Researcher: The target is a phosphopantetheine-binding protein from Cyanobacteriota, or possibly one domain of it.

Its sequence is: MTFSTTQNPTVTSPVEAIQTWLVKQLADVLSLDPTTVDVTQPLTRYGLDSIDAVTLVADLEDWLDLELPSTLFWDYPTIAKASTYLVNEFEVSIDPKDL

The starting nanobody is: EVQLLESGGGLVQPGGSLRLSCAASGFTLSKYIMSWVRQAPGKGPEWVSGISRHRSRTYYADSVQGRFTISRDNSKNTLYLQMNSLRAEDTAVYYCARLPWNAGFRNIKSGKYDSRGQGTLVTVSS

Co-folded model of the target and the binder:
Amino acid sequence: MTFSTTQNPTVTSPVEAIQTWLVKQLADVLSLDPTTVDVTQPLTRYGLDSIDAVTLVADLEDWLDLELPSTLFWDYPTIAKASTYLVNEFEVSIDPKDL
Amino acid sequence: EVQLLESGGGLVQPGGSLRLSCAASGFTLSKYIMSWVRQAPGKGPEWVSGISRHRSRTYYADSVQGRFTISRDNSKNTLYLQMNSLRAEDTAVYYCARLPWNAGFRNIKSGKYDSRGQGTLVTVSS
Repeated sequence: MTFSTTQNPTVTSPVEAIQTWLVKQLADVLSLDPTTVDVTQPLTRYGLDSIDAVTLVADLEDWLDLELPSTLFWDYPTIAKASTYLVNEFEVSIDPKDL
Repeated sequence: EVQLLESGGGLVQPGGSLRLSCAASGFTLSKYIMSWVRQAPGKGPEWVSGISRHRSRTYYADSVQGRFTISRDNSKNTLYLQMNSLRAEDTAVYYCARLPWNAGFRNIKSGKYDSRGQGTLVTVSS
């Protein structure tokens, strides 16, 4: 008999928090319905231009209090890739009360 | 409970100066983009100034650029607006306003604020 570990479904991972934040920003910039955003698709599929991408990096730097290359979304061109990179590289911590 | 309390308004002559304060409670001020908004008698709200969460980036309406300075003291959880070279057209009720946690810089001028205080009256008159 194997025991299963029940995960607390209300715990939001740092990756999920960053993905949710980026979905909102992308939707705001491009006037999209956030529920239609696929975090695995390239941002350019949605029509994000380079000025908007650099602006999004600045917003992210402000939110997370990090220094990031302005070219972040060229190296990590999907929300999923960028979010995973940020958590792994910078050990990002998100206080749930700030959501 | 989130609260914002503005103070420091008053009557001042043209060319004078005032410093407005906005004491924040119930949240950490540096986690939010913050703005000053003013409303002159009989007019709609006008965005005045905004400040980033981090990196000390500040933004100003053209009408106040070079005369007003936004700042904050995170140890006191307080936002400030230093107003210099005041003019009659600066007469208004001034409000500090908090943007939602997930706001970006695009939202700073015309964003939907999720909190503001009751305001402090600034009257510039000779």

Where do they meet?

Modeller: On a largely helical, acidic surface that includes target D59 and D62 alongside W21 and W63. Numbering runs sequentially along each chain, without an antibody scheme. All the complexes are modelled, and the binding outcomes drawn from them are predictions rather than measurements.

Researcher: Is W101L, in the binder's CDR3, likely to strengthen binding?

Modeller: No, it is predicted to weaken it greatly. Binder W101 rests against target W21, W63 and L99, whereas the leucine design has no reliable placement. Leucine is probably too small to span that hydrophobic patch.

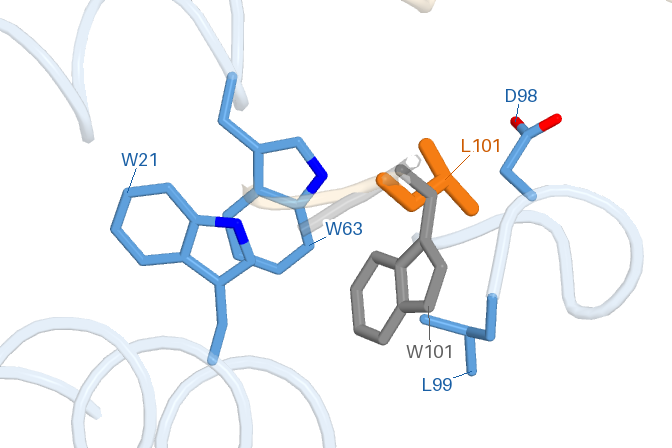
W101L on the earlier pose near target W21, W63, D98 and L99, with the old side chain gray, the new orange and target residues blue. Each close-up shows one of several predicted models, with close polar atoms joined by dashes; the discussion ignores those that don't recur across predictions.

Researcher: Does R106S, also in CDR3, favour binding or disfavour it?

Modeller: It favours it in the predictions and is carried forward. Arginine lies against target V29 and forms a salt bridge with D52; serine only grazes Q25, D28 and V29. However, binder R55 gains hydrogen bonds to target E61 and D62, so the smaller residue may let CDR2 settle better.

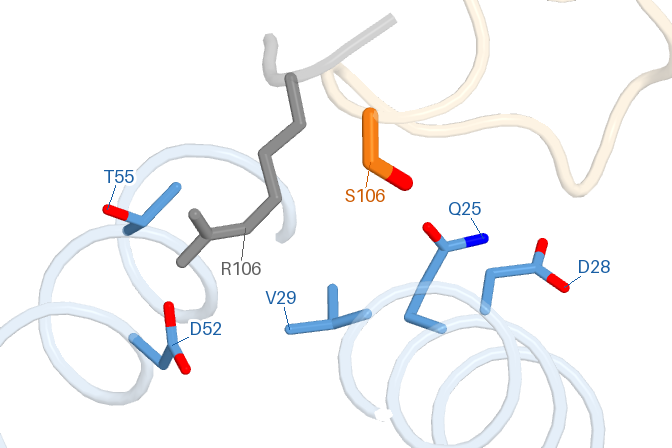
R106S with target Q25, D28, V29, D52 and T55.

Researcher: How does H54F, in CDR2, rank against the best design so far?

Modeller: Above it in predicted binding, so it joins R106S. Phenylalanine keeps histidine's contacts with target D62 and D65, adding packing against W63 and a backbone-to-backbone hydrogen bond with D62. Binder S52 also gains a hydrogen bond to target D62. The larger, less polar ring may seat the loop more snugly.

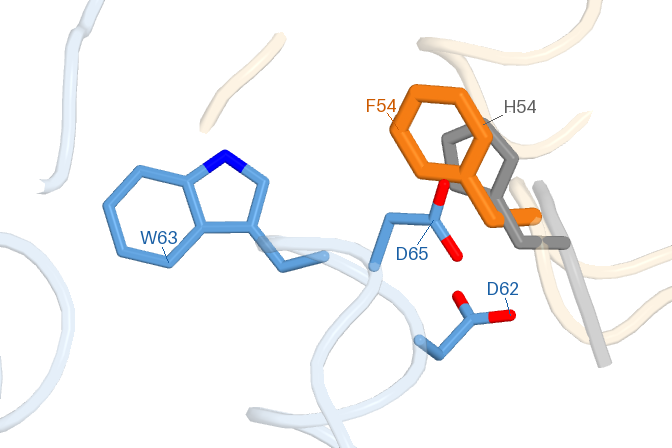
H54F with target D62, W63 and D65.

Researcher: Does N107Y, in CDR3, weaken or strengthen the binder's grip?

Modeller: It sharply weakens the predicted grip. Asparagine hydrogen-bonds to target K24 and D28, while tyrosine yields no dependable complex. Its bulky ring probably cannot reproduce the compact amide's geometry.

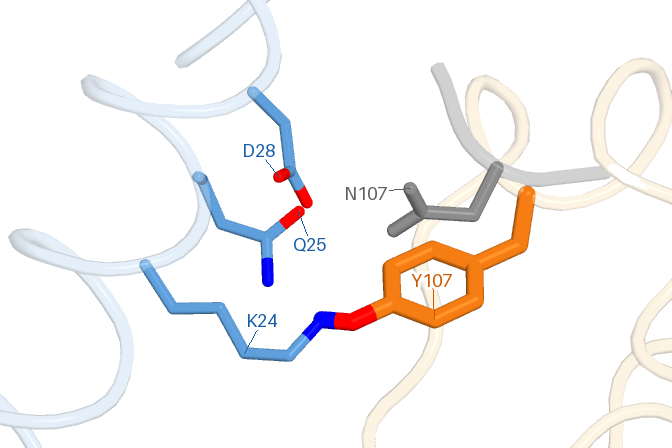
N107Y with target K24, Q25 and D28.

Researcher: Is R53Y, in CDR2, likely to improve binding?

Modeller: No, weaker binding is expected. Tyrosine keeps arginine's packing against target D62 and W63 and adds a hydrogen bond to W21, but gives up salt bridges with D59 and D62. Binder Y32 and W101 gain packing, while F105 loses its contact with target A58 and its hydrogen bond to D59. The gains apparently cannot replace a positive charge beside these acids.

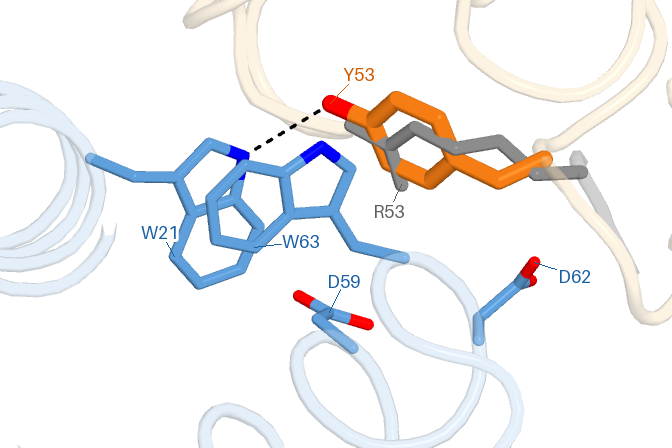
R53Y with target W21, D59, D62 and W63.

Researcher: Is binding favoured or disfavoured by S52E in CDR2?

Modeller: Strongly disfavoured, as modelled. Serine's hydrogen bond to target D62 gives way to a negative charge beside that aspartate, and binder F54 loses its backbone-to-backbone bond there. Repulsion is the likely cause.

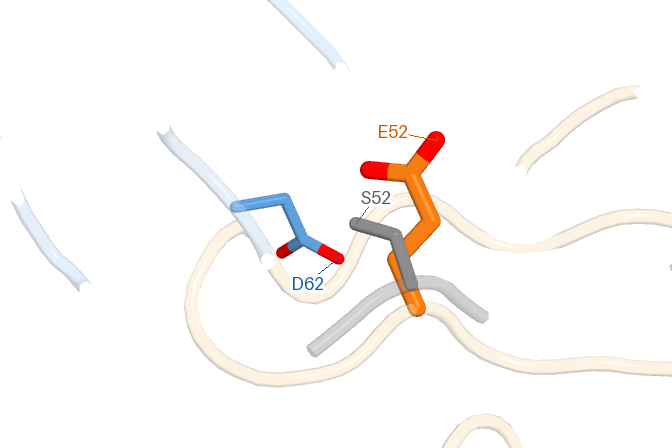
S52E with target D62.

Researcher: Where does R53M rank against the best design so far?

Modeller: Far below it in predicted binding. Arginine pairs with target D59 and D62, whereas the methionine design cannot be placed with confidence. As with tyrosine, the missing charge is a plausible reason.

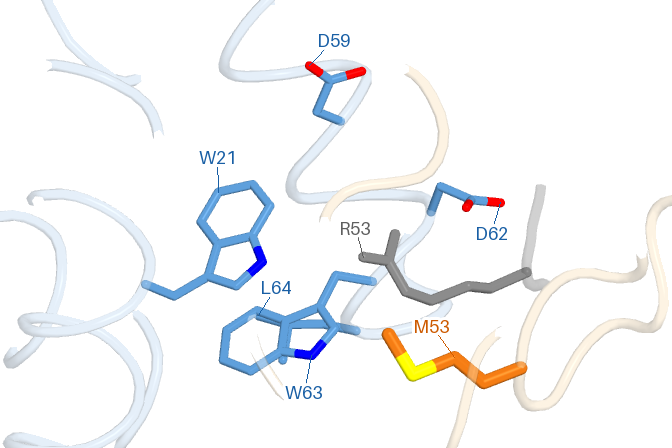
R53M with target W21, D59, D62, W63 and L64.

Researcher: Does F105P, in CDR3, loosen or tighten the grip?

Modeller: It greatly loosens the computed grip. Phenylalanine lies across target A58, D59 and D62, and its backbone hydrogen-bonds to D59. Proline leaves the pose uncertain, perhaps because it lacks both the aromatic ring and the backbone amide hydrogen.

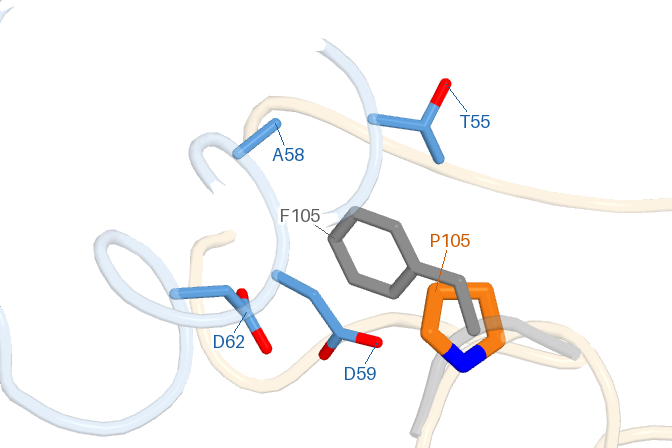
F105P on the earlier pose, with target T55, A58, D59 and D62.

Researcher: Is F54L likely to strengthen binding?

Modeller: No, the prediction is weaker binding. Leucine still meets target D65 but loses phenylalanine's contact with W63 and backbone bonding to D62. Binder R55 also loses its bond to target D62, and binder W101 its packing against target W21. Hydrophobicity alone seems insufficient here.

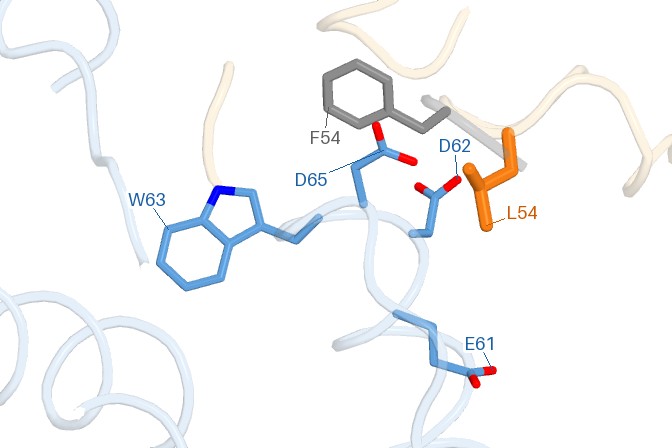
F54L with target E61, D62, W63 and D65.

Researcher: Does the CDR3 substitution A103F favour binding or disfavour it?

Modeller: It heavily disfavours it in the predictions. Alanine just brushes target W21, K24 and Q25, and phenylalanine gives no trustworthy arrangement. Light contact need not mean there is room for a ring.

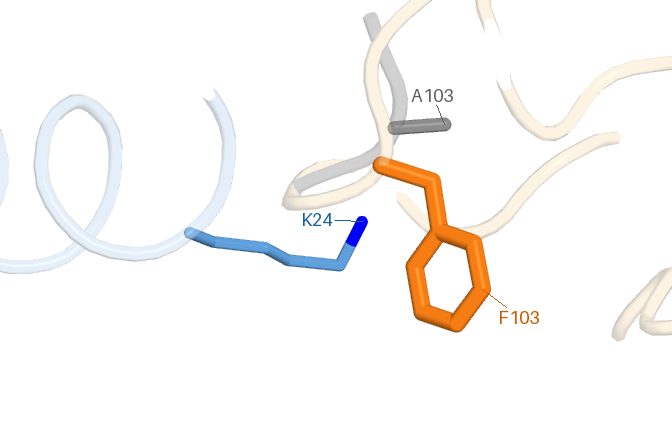
A103F on the earlier pose, with target K24.

Researcher: How should S106G be ranked against the best design so far?

Modeller: Far below it for expected binding. Serine only skims target D28 and V29, yet the glycine design has no settled pose. Those contacts do not explain the drop, though glycine might make the loop too flexible.

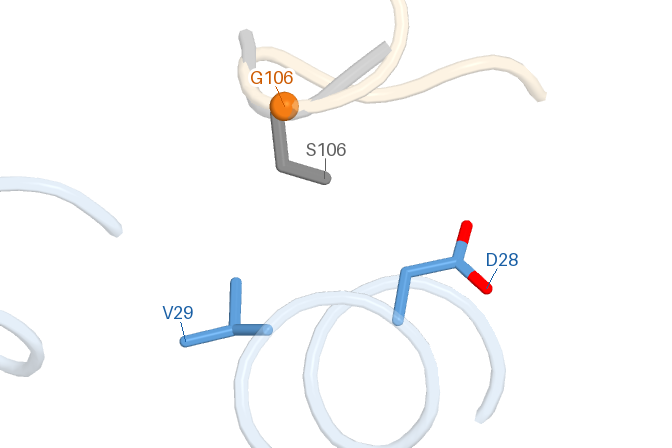
S106G on the earlier pose, with target D28 and V29.

Researcher: Does F105I weaken or strengthen the hold on the target?

Modeller: It weakens the modelled hold severely. Isoleucine retains the backbone bond and packing with target D59 but loses A58 and D62. Binder F54 also loses target W63 and its backbone-to-backbone bond with D62. A branched side chain seems a poor replacement for the flat ring.

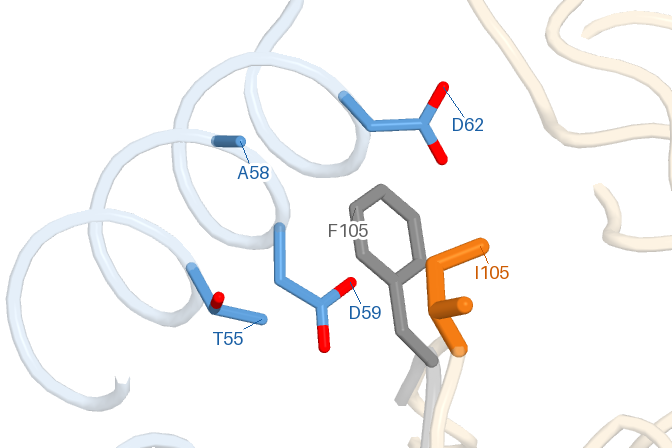
F105I with target T55, A58, D59 and D62.

Researcher: Is N102M, in CDR3, likely to make binding stronger?

Modeller: No, it is predicted to be much weaker. Asparagine sits against target K24, with its backbone hydrogen-bonded to K24 and Q25. Methionine gives no convincing complex; its longer, nonpolar side chain may disturb that backbone arrangement.

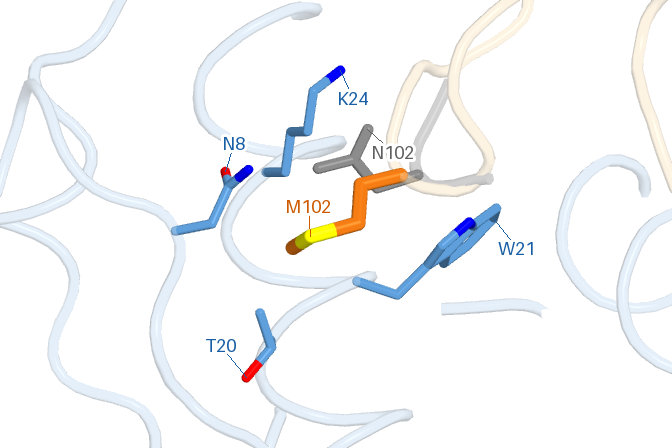
N102M on the earlier pose, with target N8, T20, W21 and K24.

Researcher: Does A103T help binding or hinder it?

Modeller: It greatly hinders predicted binding. Alanine's glancing contacts with target W21, K24 and Q25 give way to an uncertain pose. Together with A103F, this suggests little tolerance for extra bulk.

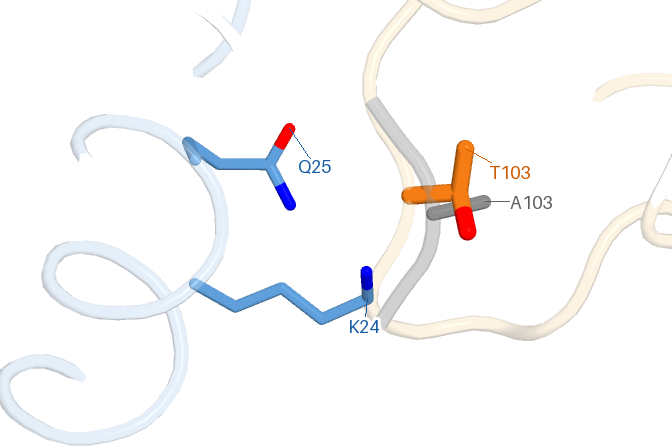
A103T with target K24 and Q25.

Researcher: Where does S56G, in CDR2, stand against the best design so far?

Modeller: Above it in computed binding, and the substitution is kept. Serine and glycine both scarcely reach target D62, so contacts offer no explanation. Glycine may ease the loop's turn.

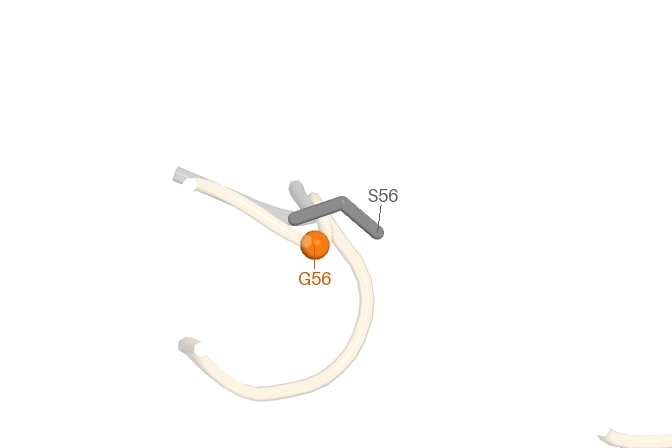
S56G, with no target residue near enough to draw.

Researcher: Does F105N weaken or strengthen the grip?

Modeller: It is predicted to weaken it greatly. The pose shifts, and asparagine hydrogen-bonds to target D62 and D65 in place of phenylalanine's packing across A58, D59 and D62. New contacts form elsewhere, but binder S52 loses its bond to target D62, and binder R53 its salt bridge with target D59. As with proline and isoleucine, losing the ring seems to unsettle the interface.

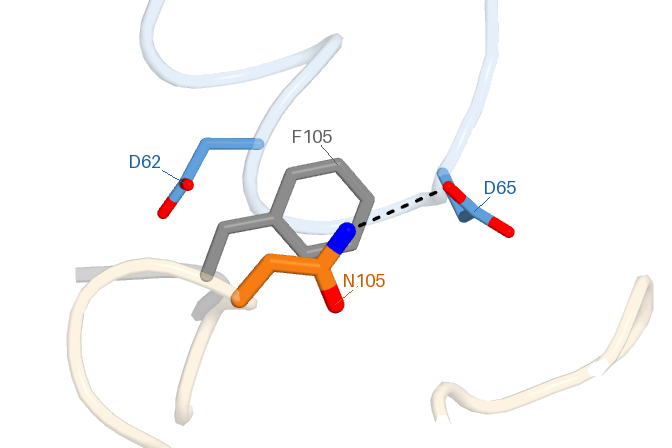
F105N with the old binder laid onto the new pose, beside target D62 and D65.

Researcher: Which design is best overall?

Modeller: The one carrying R106S, H54F and S56G. Its predicted binding is far better than the starting design's, and its interface is modelled with confidence.

Its sequence is: EVQLLESGGGLVQPGGSLRLSCAASGFTLSKYIMSWVRQAPGKGPEWVSGISRFRGRTYYADSVQGRFTISRDNSKNTLYLQMNSLRAEDTAVYYCARLPWNAGFSNIKSGKYDSRGQGTLVTVSS

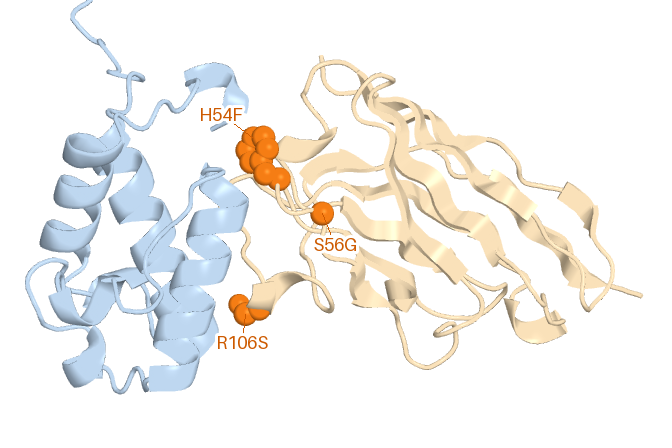
The whole final complex, with the target pale blue, the binder pale orange and side chains that differ from the start as orange spheres.

Researcher: What does this target want from a binder?

Modeller: In CDR2, the predictions favour a small hydrogen-bond donor at 52 and a positive arginine at 53 facing the target's acidic helix around D62, with phenylalanine at 54 against target W63. In CDR3, they favour broad aromatics: tryptophan at 101 against target W21, W63 and L99, and phenylalanine at 105 across target A58, D59 and D62. Compact asparagines at binder 102 and 107 suit the polar patch of target K24, Q25 and D28.

They also prefer small binder residues where contact is light: glycine at 56, alanine at 103, and serine rather than arginine or glycine at 106. They argue against a negative charge at 52, losing the charge at 53, enlarging 102, 103 or 107, and removing the aromatic rings at 54, 101 or 105.